Q: A proline sits between two glutamates where a loop of the target, a DUF4258 domain-containing protein from Hyphomicrobiales, runs into a strand. How does a nanobody meet that site?

The target sequence is: MTPAKGAAFHFTNHALAMMAERSIAREWVERTLLEPEHVEPDPRHAAVLRAFRPLPERDGRVLRVVYRHVDTHFHVITMFLDRGRSK

The starting nanobody is: QVQLVESGGGLVQAGDSLRLSCAASGRTDLIQDVAWFRQAPGKEREFVAAIRWIGGTTYYADSVRGRFTISKDNAKNTVNLRMNSLKSEDTAIYYCAARSSANAAKARNPEGYKYWGQGTQVTVSS

In silico complex, binder last:
Amino acid sequence: MTPAKGAAFHFTNHALAMMAERSIAREWVERTLLEPEHVEPDPRHAAVLRAFRPLPERDGRVLRVVYRHVDTHFHVITMFLDRGRSK
Amino acid sequence: QVQLVESGGGLVQAGDSLRLSCAASGRTDLIQDVAWFRQAPGKEREFVAAIRWIGGTTYYADSVRGRFTISKDNAKNTVNLRMNSLKSEDTAIYYCAARSSANAAKARNPEGYKYWGQGTQVTVSS
């Protein structure tokens, strides 16, 4: 069992609803935050970050996770699967 | 965006220990990894060690495993490299570097790193 459970994640009610609506597994979100292909600031809110990772489970579609740090915690705001996005 | 400043280099004898520090400032929330690279005269910059910014997972070049320890001081946004049992072949300019990607294929390649310090000289005499 990896220490990935020791990393602290908080999901907003909105994020949980989007995961259910879009069939996005929690494990995919956590993996994207822990091992992103790329991280950049959100263009509208500088303290908000966007992490990107292709998902092999979804044929390489890129998961974008919108989050912020609170202390050592990842606070997950929302997420999207980007269509046709390539590296 | 991200500024990195190394310190702690110097002249030491073979067998001695030395501690390098890398202070990160600016947009440190973009950092995924911090690594140390080194460059000896006439050689290419080579990977030494890296640490994941969140969670603290570490990895090392084979040539330094067991002798060097990389660590992060979260309160100071500082990454340290403790170098024990130094050898003359450890003589180099040591660079701190940071990246905003966790892509493993580029983790040990200088081209995978966007932000660089100015370097600090370590000289190990016999």

A: All the structures and outcomes here are computed, not measured. Numbering runs sequentially along each chain, with no antibody scheme. The proline is the target's Pro36, flanked by Glu35 and Glu37. Of the nanobody's three binding loops, CDR3 runs along this stretch to Val39, CDR1 reaches toward Pro41 and Leu49, and CDR2 lies by Leu34. Each step replaces binder residues in the current lead, the best design so far.

Q: What does p.Trp53Thr in CDR2 do?

A: It is predicted to be helpful and is kept. Neither the bulky tryptophan nor the small threonine makes lasting contact with the target, so the contacts do not explain the gain.

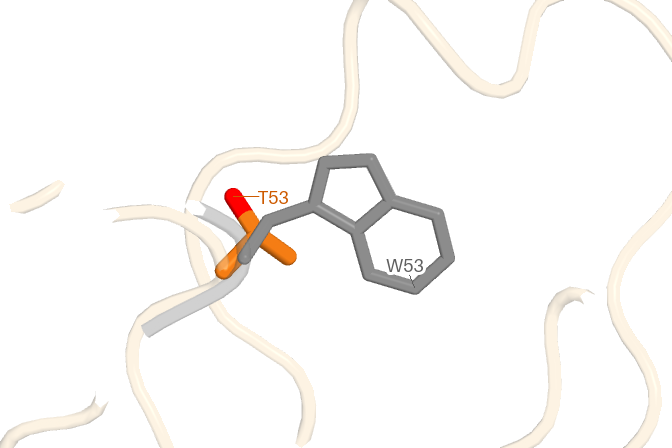
The p.Trp53Thr site has no target residue near enough to draw; close-ups show old side chains in gray, new ones in orange and target residues in blue. These views use one predicted model apiece and draw its polar contacts as dashes; the text goes by what most predictions agree on, which may be fewer bonds.

Q: And p.Gly55Leu, in the same loop?

A: This replacement is predicted to be helpful and joins the current lead. Glycine has no side chain and makes no steady contact, whereas leucine rests against the target's Leu34. Bringing two nonpolar side chains together probably shields both from water.

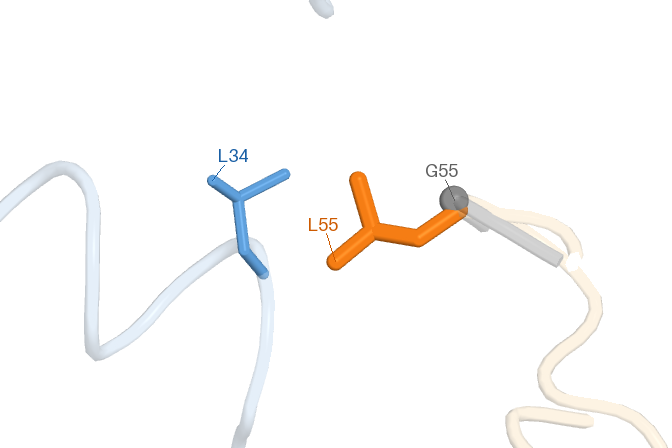
Replacement p.Gly55Leu is shown with the target's Leu34.

Q: How does p.Leu30Val in CDR1 fare?

A: The prediction is that it is harmless, but with no gain, Leu30 stays. Leucine touches the target's Val39, Glu40 and Pro41, and the shorter valine keeps only the last two. The binder's Leu55 also loses touch with Leu34, so this much lost packing appears tolerable.

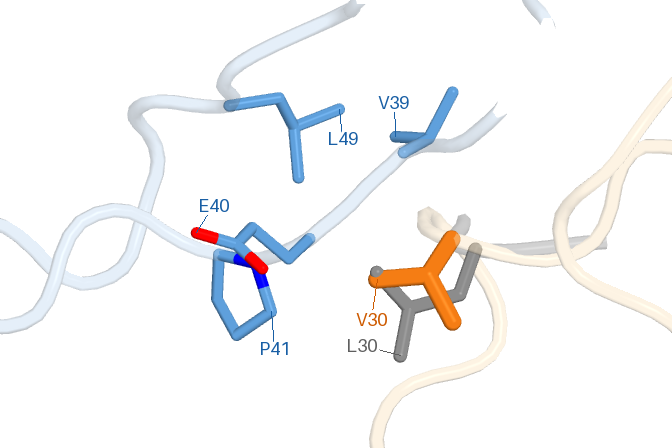
Replacement p.Leu30Val is shown with the target's Val39, Glu40, Pro41 and Leu49.

Q: What if p.Leu30Val comes with p.Ser100Gly and p.Ser101Ala in CDR3?

A: Together they are predicted to be very harmful and are dropped. Val30 now touches only Pro41. Gly100 keeps the backbone hydrogen bond to the target's Val39, but Ala101 merely leans on Glu37, where serine hydrogen-bonds to the backbone. The binder's Asn103 also loses its bond to Glu37, and Ala102 its packing against Pro36. Since valine alone is tolerated, the CDR3 replacements or the combination are the likely cause.

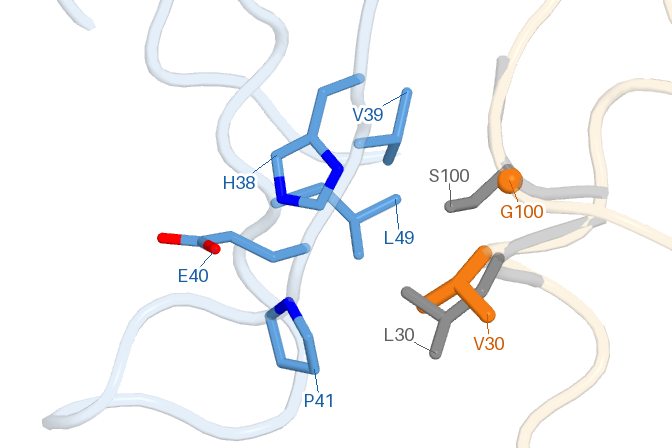
Replacements p.Leu30Val and p.Ser100Gly are shown with the target's His38 through Pro41 and Leu49.

Q: What comes of p.Asp29Glu in CDR1?

A: It is predicted to be harmless, and the current lead is unchanged. Aspartate only grazes the target's Leu49, while glutamate, one carbon longer, lies against it. An acidic side chain may gain little from a closer approach to leucine.

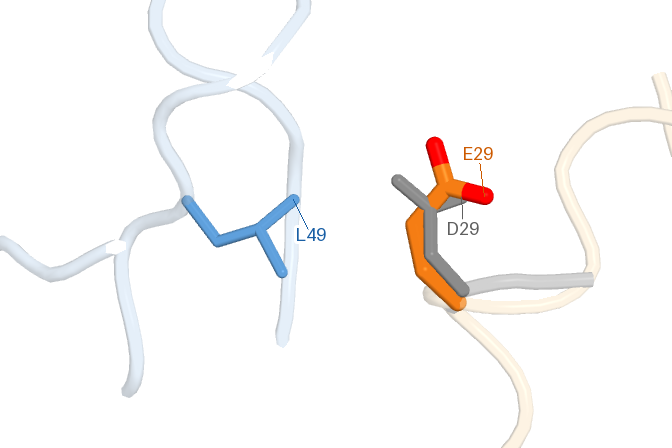
Replacement p.Asp29Glu is shown with the target's Leu49.

Q: The next step combines p.Ser100Asp, p.Ser101Glu and p.Ala102Leu. What happens?

A: That set is predicted to be very harmful and is not kept. The original residues hydrogen-bond to the backbone of the target's Val39, Glu37 and Pro36, respectively. The variant cannot be placed reliably, so its contacts are unknown. Two new acids near the target's glutamates could be repelled, and leucine could crowd the space alanine fills.

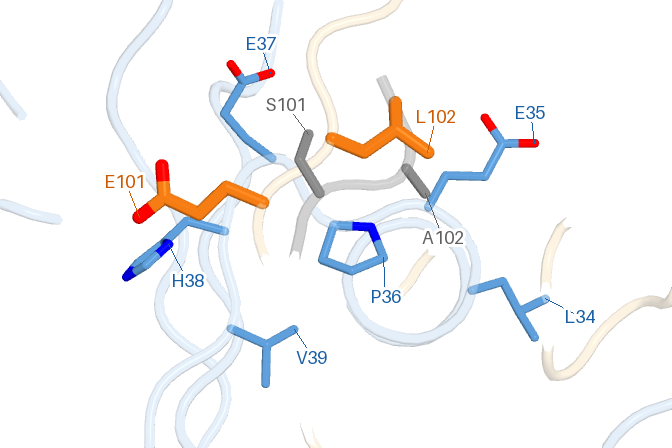
Replacements p.Ala102Leu and p.Ser101Glu are laid onto the earlier design's pose, beside the target's Leu34 through Val39.

Q: And p.Ser100Thr, p.Ser101Asp and p.Ala102Ile?

A: These are also predicted to be very harmful, and the current lead stands. No dependable arrangement emerges to compare with the three original hydrogen bonds. Both sets put an acid at binder position 101 and a larger residue at 102, which suggests repulsion or crowding without separating them.

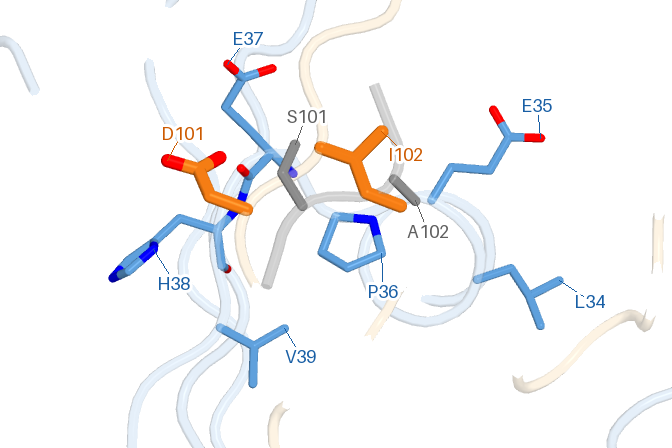
Replacements p.Ala102Ile and p.Ser101Asp are overlaid on the earlier design's pose, with the target's Leu34 through Val39.

Q: Back in CDR2, what about p.Arg52Lys?

A: Lysine is predicted to be helpful and is carried forward. Arginine hydrogen-bonds to the backbone of the target's Leu34, whereas lysine forms a salt bridge, a pairing of opposite charges, with Glu35. The binder's Ile54 gains contact with Leu34 and its Leu55 with Glu35, though its Arg27 slips off Pro41. Both side chains are positive, so the advantage probably lies in where the charge sits and how the loop settles.

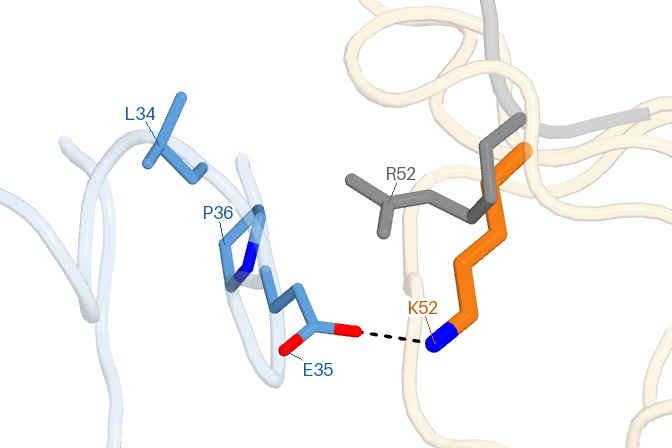
Replacement p.Arg52Lys is shown with the target's Leu34, Glu35 and Pro36.

Q: How does p.Ala102Pro in CDR3 turn out?

A: It is predicted to be very harmful, so alanine stays. Alanine touches the target's Glu35 and shares a backbone hydrogen bond with Pro36. Proline touches Pro36 and Glu37 but loses that bond, plausibly because its backbone nitrogen has no hydrogen to donate. The Lys52 salt bridge disappears too, as do the bonds from the binder's Ser101 and Asn103 to Glu37. Ser101 bonds to the target's His38 instead, apparently a poor exchange.

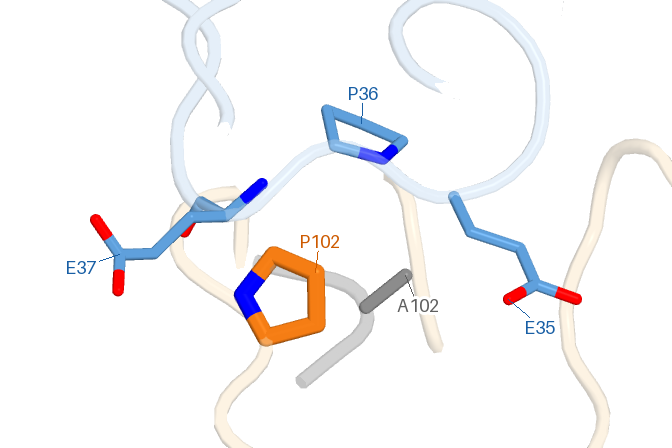
Replacement p.Ala102Pro is shown with the target's Glu35, Pro36 and Glu37.

Q: What does p.Ser100Asn do by itself?

A: This one is predicted to be harmless, and serine remains in the current lead. Asparagine preserves the backbone pairing with the target's Val39 and adds another hydrogen bond to that residue's backbone. The extra bond brings no clear gain, perhaps because it only replaces one with water.

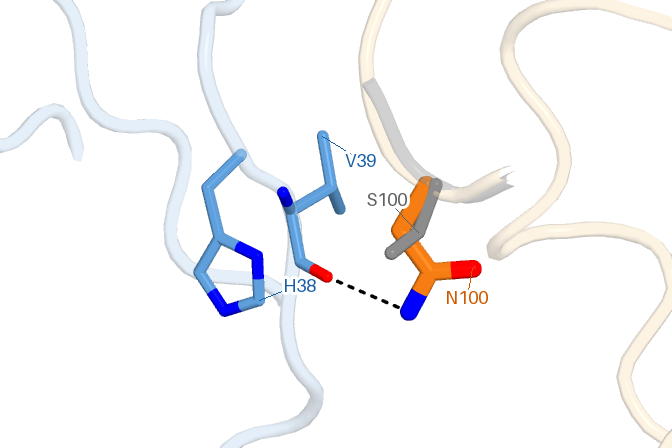
Replacement p.Ser100Asn is shown with the target's His38 and Val39.

Q: What about p.Arg27Phe in CDR1?

A: Phenylalanine is predicted to be very harmful and is discarded. Arginine hydrogen-bonds to the backbone of the target's Ala46, which a phenyl ring cannot do. With no trustworthy placement for the variant, the cause is uncertain, but losing that bond or the positive charge could matter.

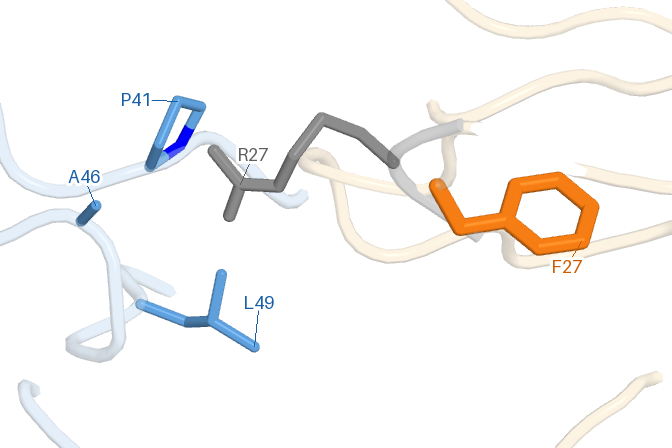
Replacement p.Arg27Phe is laid onto the earlier design's pose, near the target's Pro41, Ala46 and Leu49.

Q: How do p.Asp29Glu, p.Ser101Lys and p.Asn103Leu fare together?

A: The trio is predicted to be very harmful and is set aside. In the current lead, Asp29 touches the target's Leu49, while Ser101 and Asn103 both hydrogen-bond to Glu37. The variant's position is too uncertain to assign contacts. Glu29 is tolerated in an earlier step, so suspicion falls on CDR3: leucine's side chain cannot hydrogen-bond, and lysine may be too long despite its complementary charge.

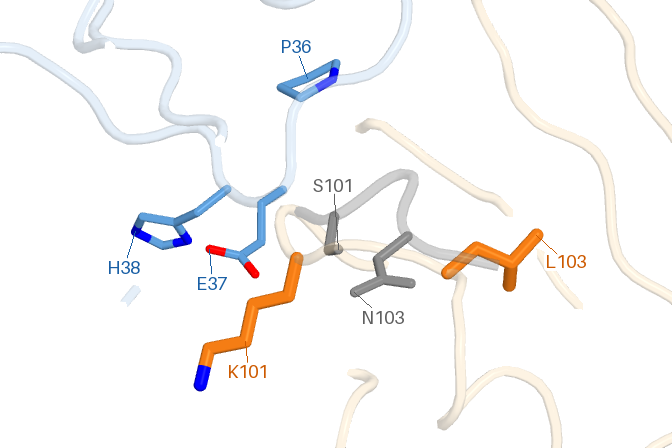
Replacements p.Ser101Lys and p.Asn103Leu are shown with the target's Pro36, Glu37 and His38.

Q: And p.Ile54Ser in CDR2?

A: It is predicted to be harmful, so isoleucine is retained. Isoleucine spans the target's Leu34 and Phe74, while serine reaches only Leu34. A small polar side chain presumably covers this nonpolar patch less well.

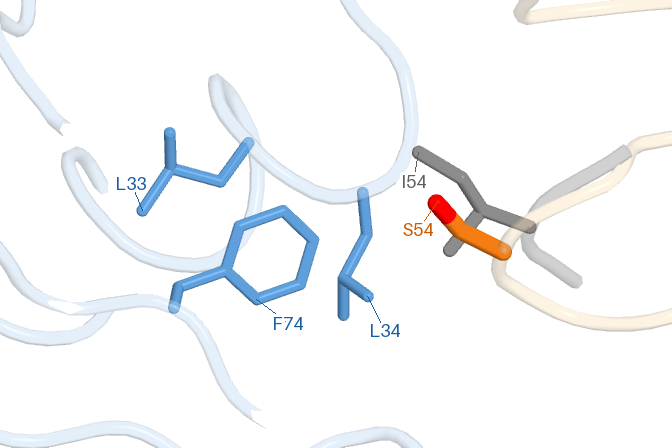
Replacement p.Ile54Ser is shown with the target's Leu33, Leu34 and Phe74.

Q: What follows from p.Lys52Ile, p.Ser100Ala and p.Ala102Leu?

A: The combination is predicted to be very harmful and is not adopted. The original residues supply the salt bridge to the target's Glu35 and backbone bonds to Val39 and Pro36, while the variant finds no convincing fit. Isoleucine cannot form a salt bridge, and position 102 again grows larger, but neither can be singled out.

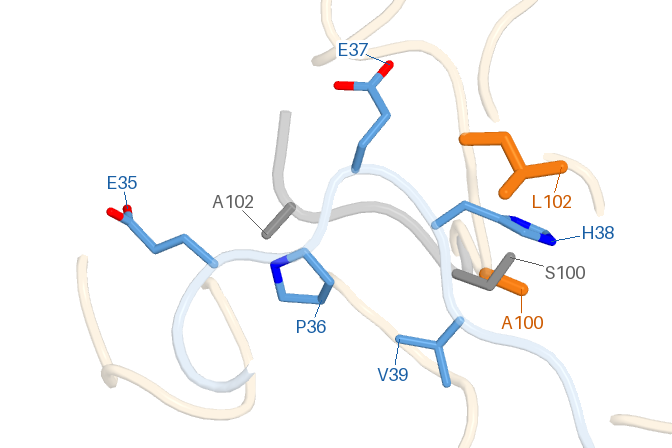
Replacements p.Ala102Leu and p.Ser100Ala are overlaid on the earlier design's pose, with the target's Glu35 through Val39.

Q: What about p.Asp33Thr in CDR1, with p.Arg99Gln and p.Ser100Asn in CDR3?

A: This set is predicted to be very helpful, and all three enter the current lead. Binder positions 33 and 99 make no lasting target contact before or after. Asn100 again adds its second bond to the target's Val39, and the binder's Lys106 gains a salt bridge with Glu37. Asparagine alone gives no gain, so the other replacements probably contribute, singly or in combination, perhaps by changing how CDR3 sits.

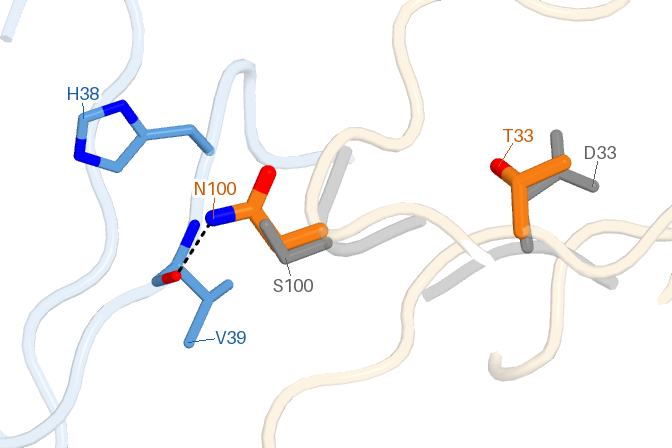
Replacements p.Ser100Asn and p.Asp33Thr are shown with the target's His38 and Val39.

Q: How does p.Gln32Gly in CDR1 do?

A: Glycine is predicted to be very harmful, and glutamine stays. Glutamine lies against the target's Pro36 and Val39, and glycine loses both contacts. Although the binder's Ser101 gains packing against Glu37, its Asn100 loses the backbone pairing with Val39. This suggests that Gln32 both covers the target and supports CDR3.

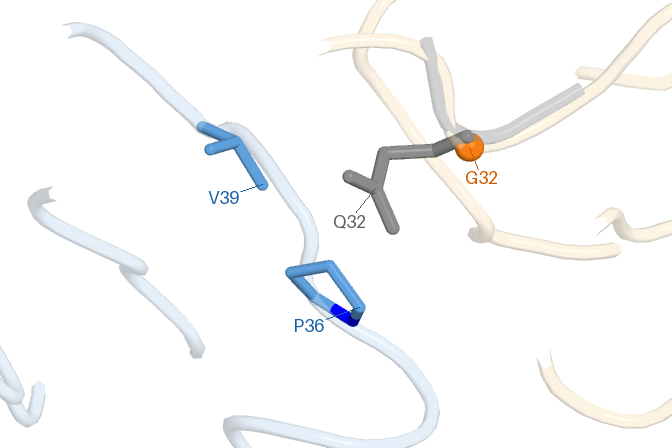
Replacement p.Gln32Gly is shown with the target's Pro36 and Val39.

Q: Which design is best overall?

A: It is the one carrying p.Asp33Thr, p.Arg52Lys, p.Trp53Thr, p.Gly55Leu, p.Arg99Gln and p.Ser100Asn. It is predicted to bind far better than the start, with a confidently modelled interface.

Its sequence is: QVQLVESGGGLVQAGDSLRLSCAASGRTDLIQTVAWFRQAPGKEREFVAAIKTILGTTYYADSVRGRFTISKDNAKNTVNLRMNSLKSEDTAIYYCAAQNSANAAKARNPEGYKYWGQGTQVTVSS

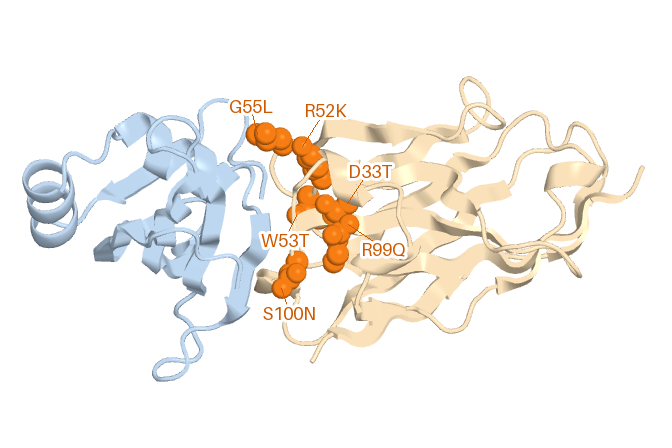
The final complex shows the target in pale blue, the binder in pale orange and side chains that differ from the start as orange spheres.

Q: What does this target want from a binder?

A: The predictions favor a CDR3 that hydrogen-bonds along the target's backbone from Pro36 to Val39. That means serine or asparagine at binder position 100, serine at 101 and a small alanine at 102, with Asn103 bonding to Glu37. Lysines at binder positions 52 and 106 pair with the target's Glu35 and Glu37, and nonpolar Ile54 and Leu55 cover the patch around its Leu34 and Phe74.

In CDR1, the predictions favor Gln32 against the target's Pro36 and Val39, and Arg27 bonding to Ala46, while positions 29 and 30 tolerate conservative replacements. Away from direct contact, they favor Thr53, and Thr33 with Gln99 in the company of Asn100.

They argue against proline at 102, glycine at 32, phenylalanine at 27 and serine at 54. Acidic or bulky residues across binder positions 100 to 103 also look unfavorable, though that evidence comes from combined replacements.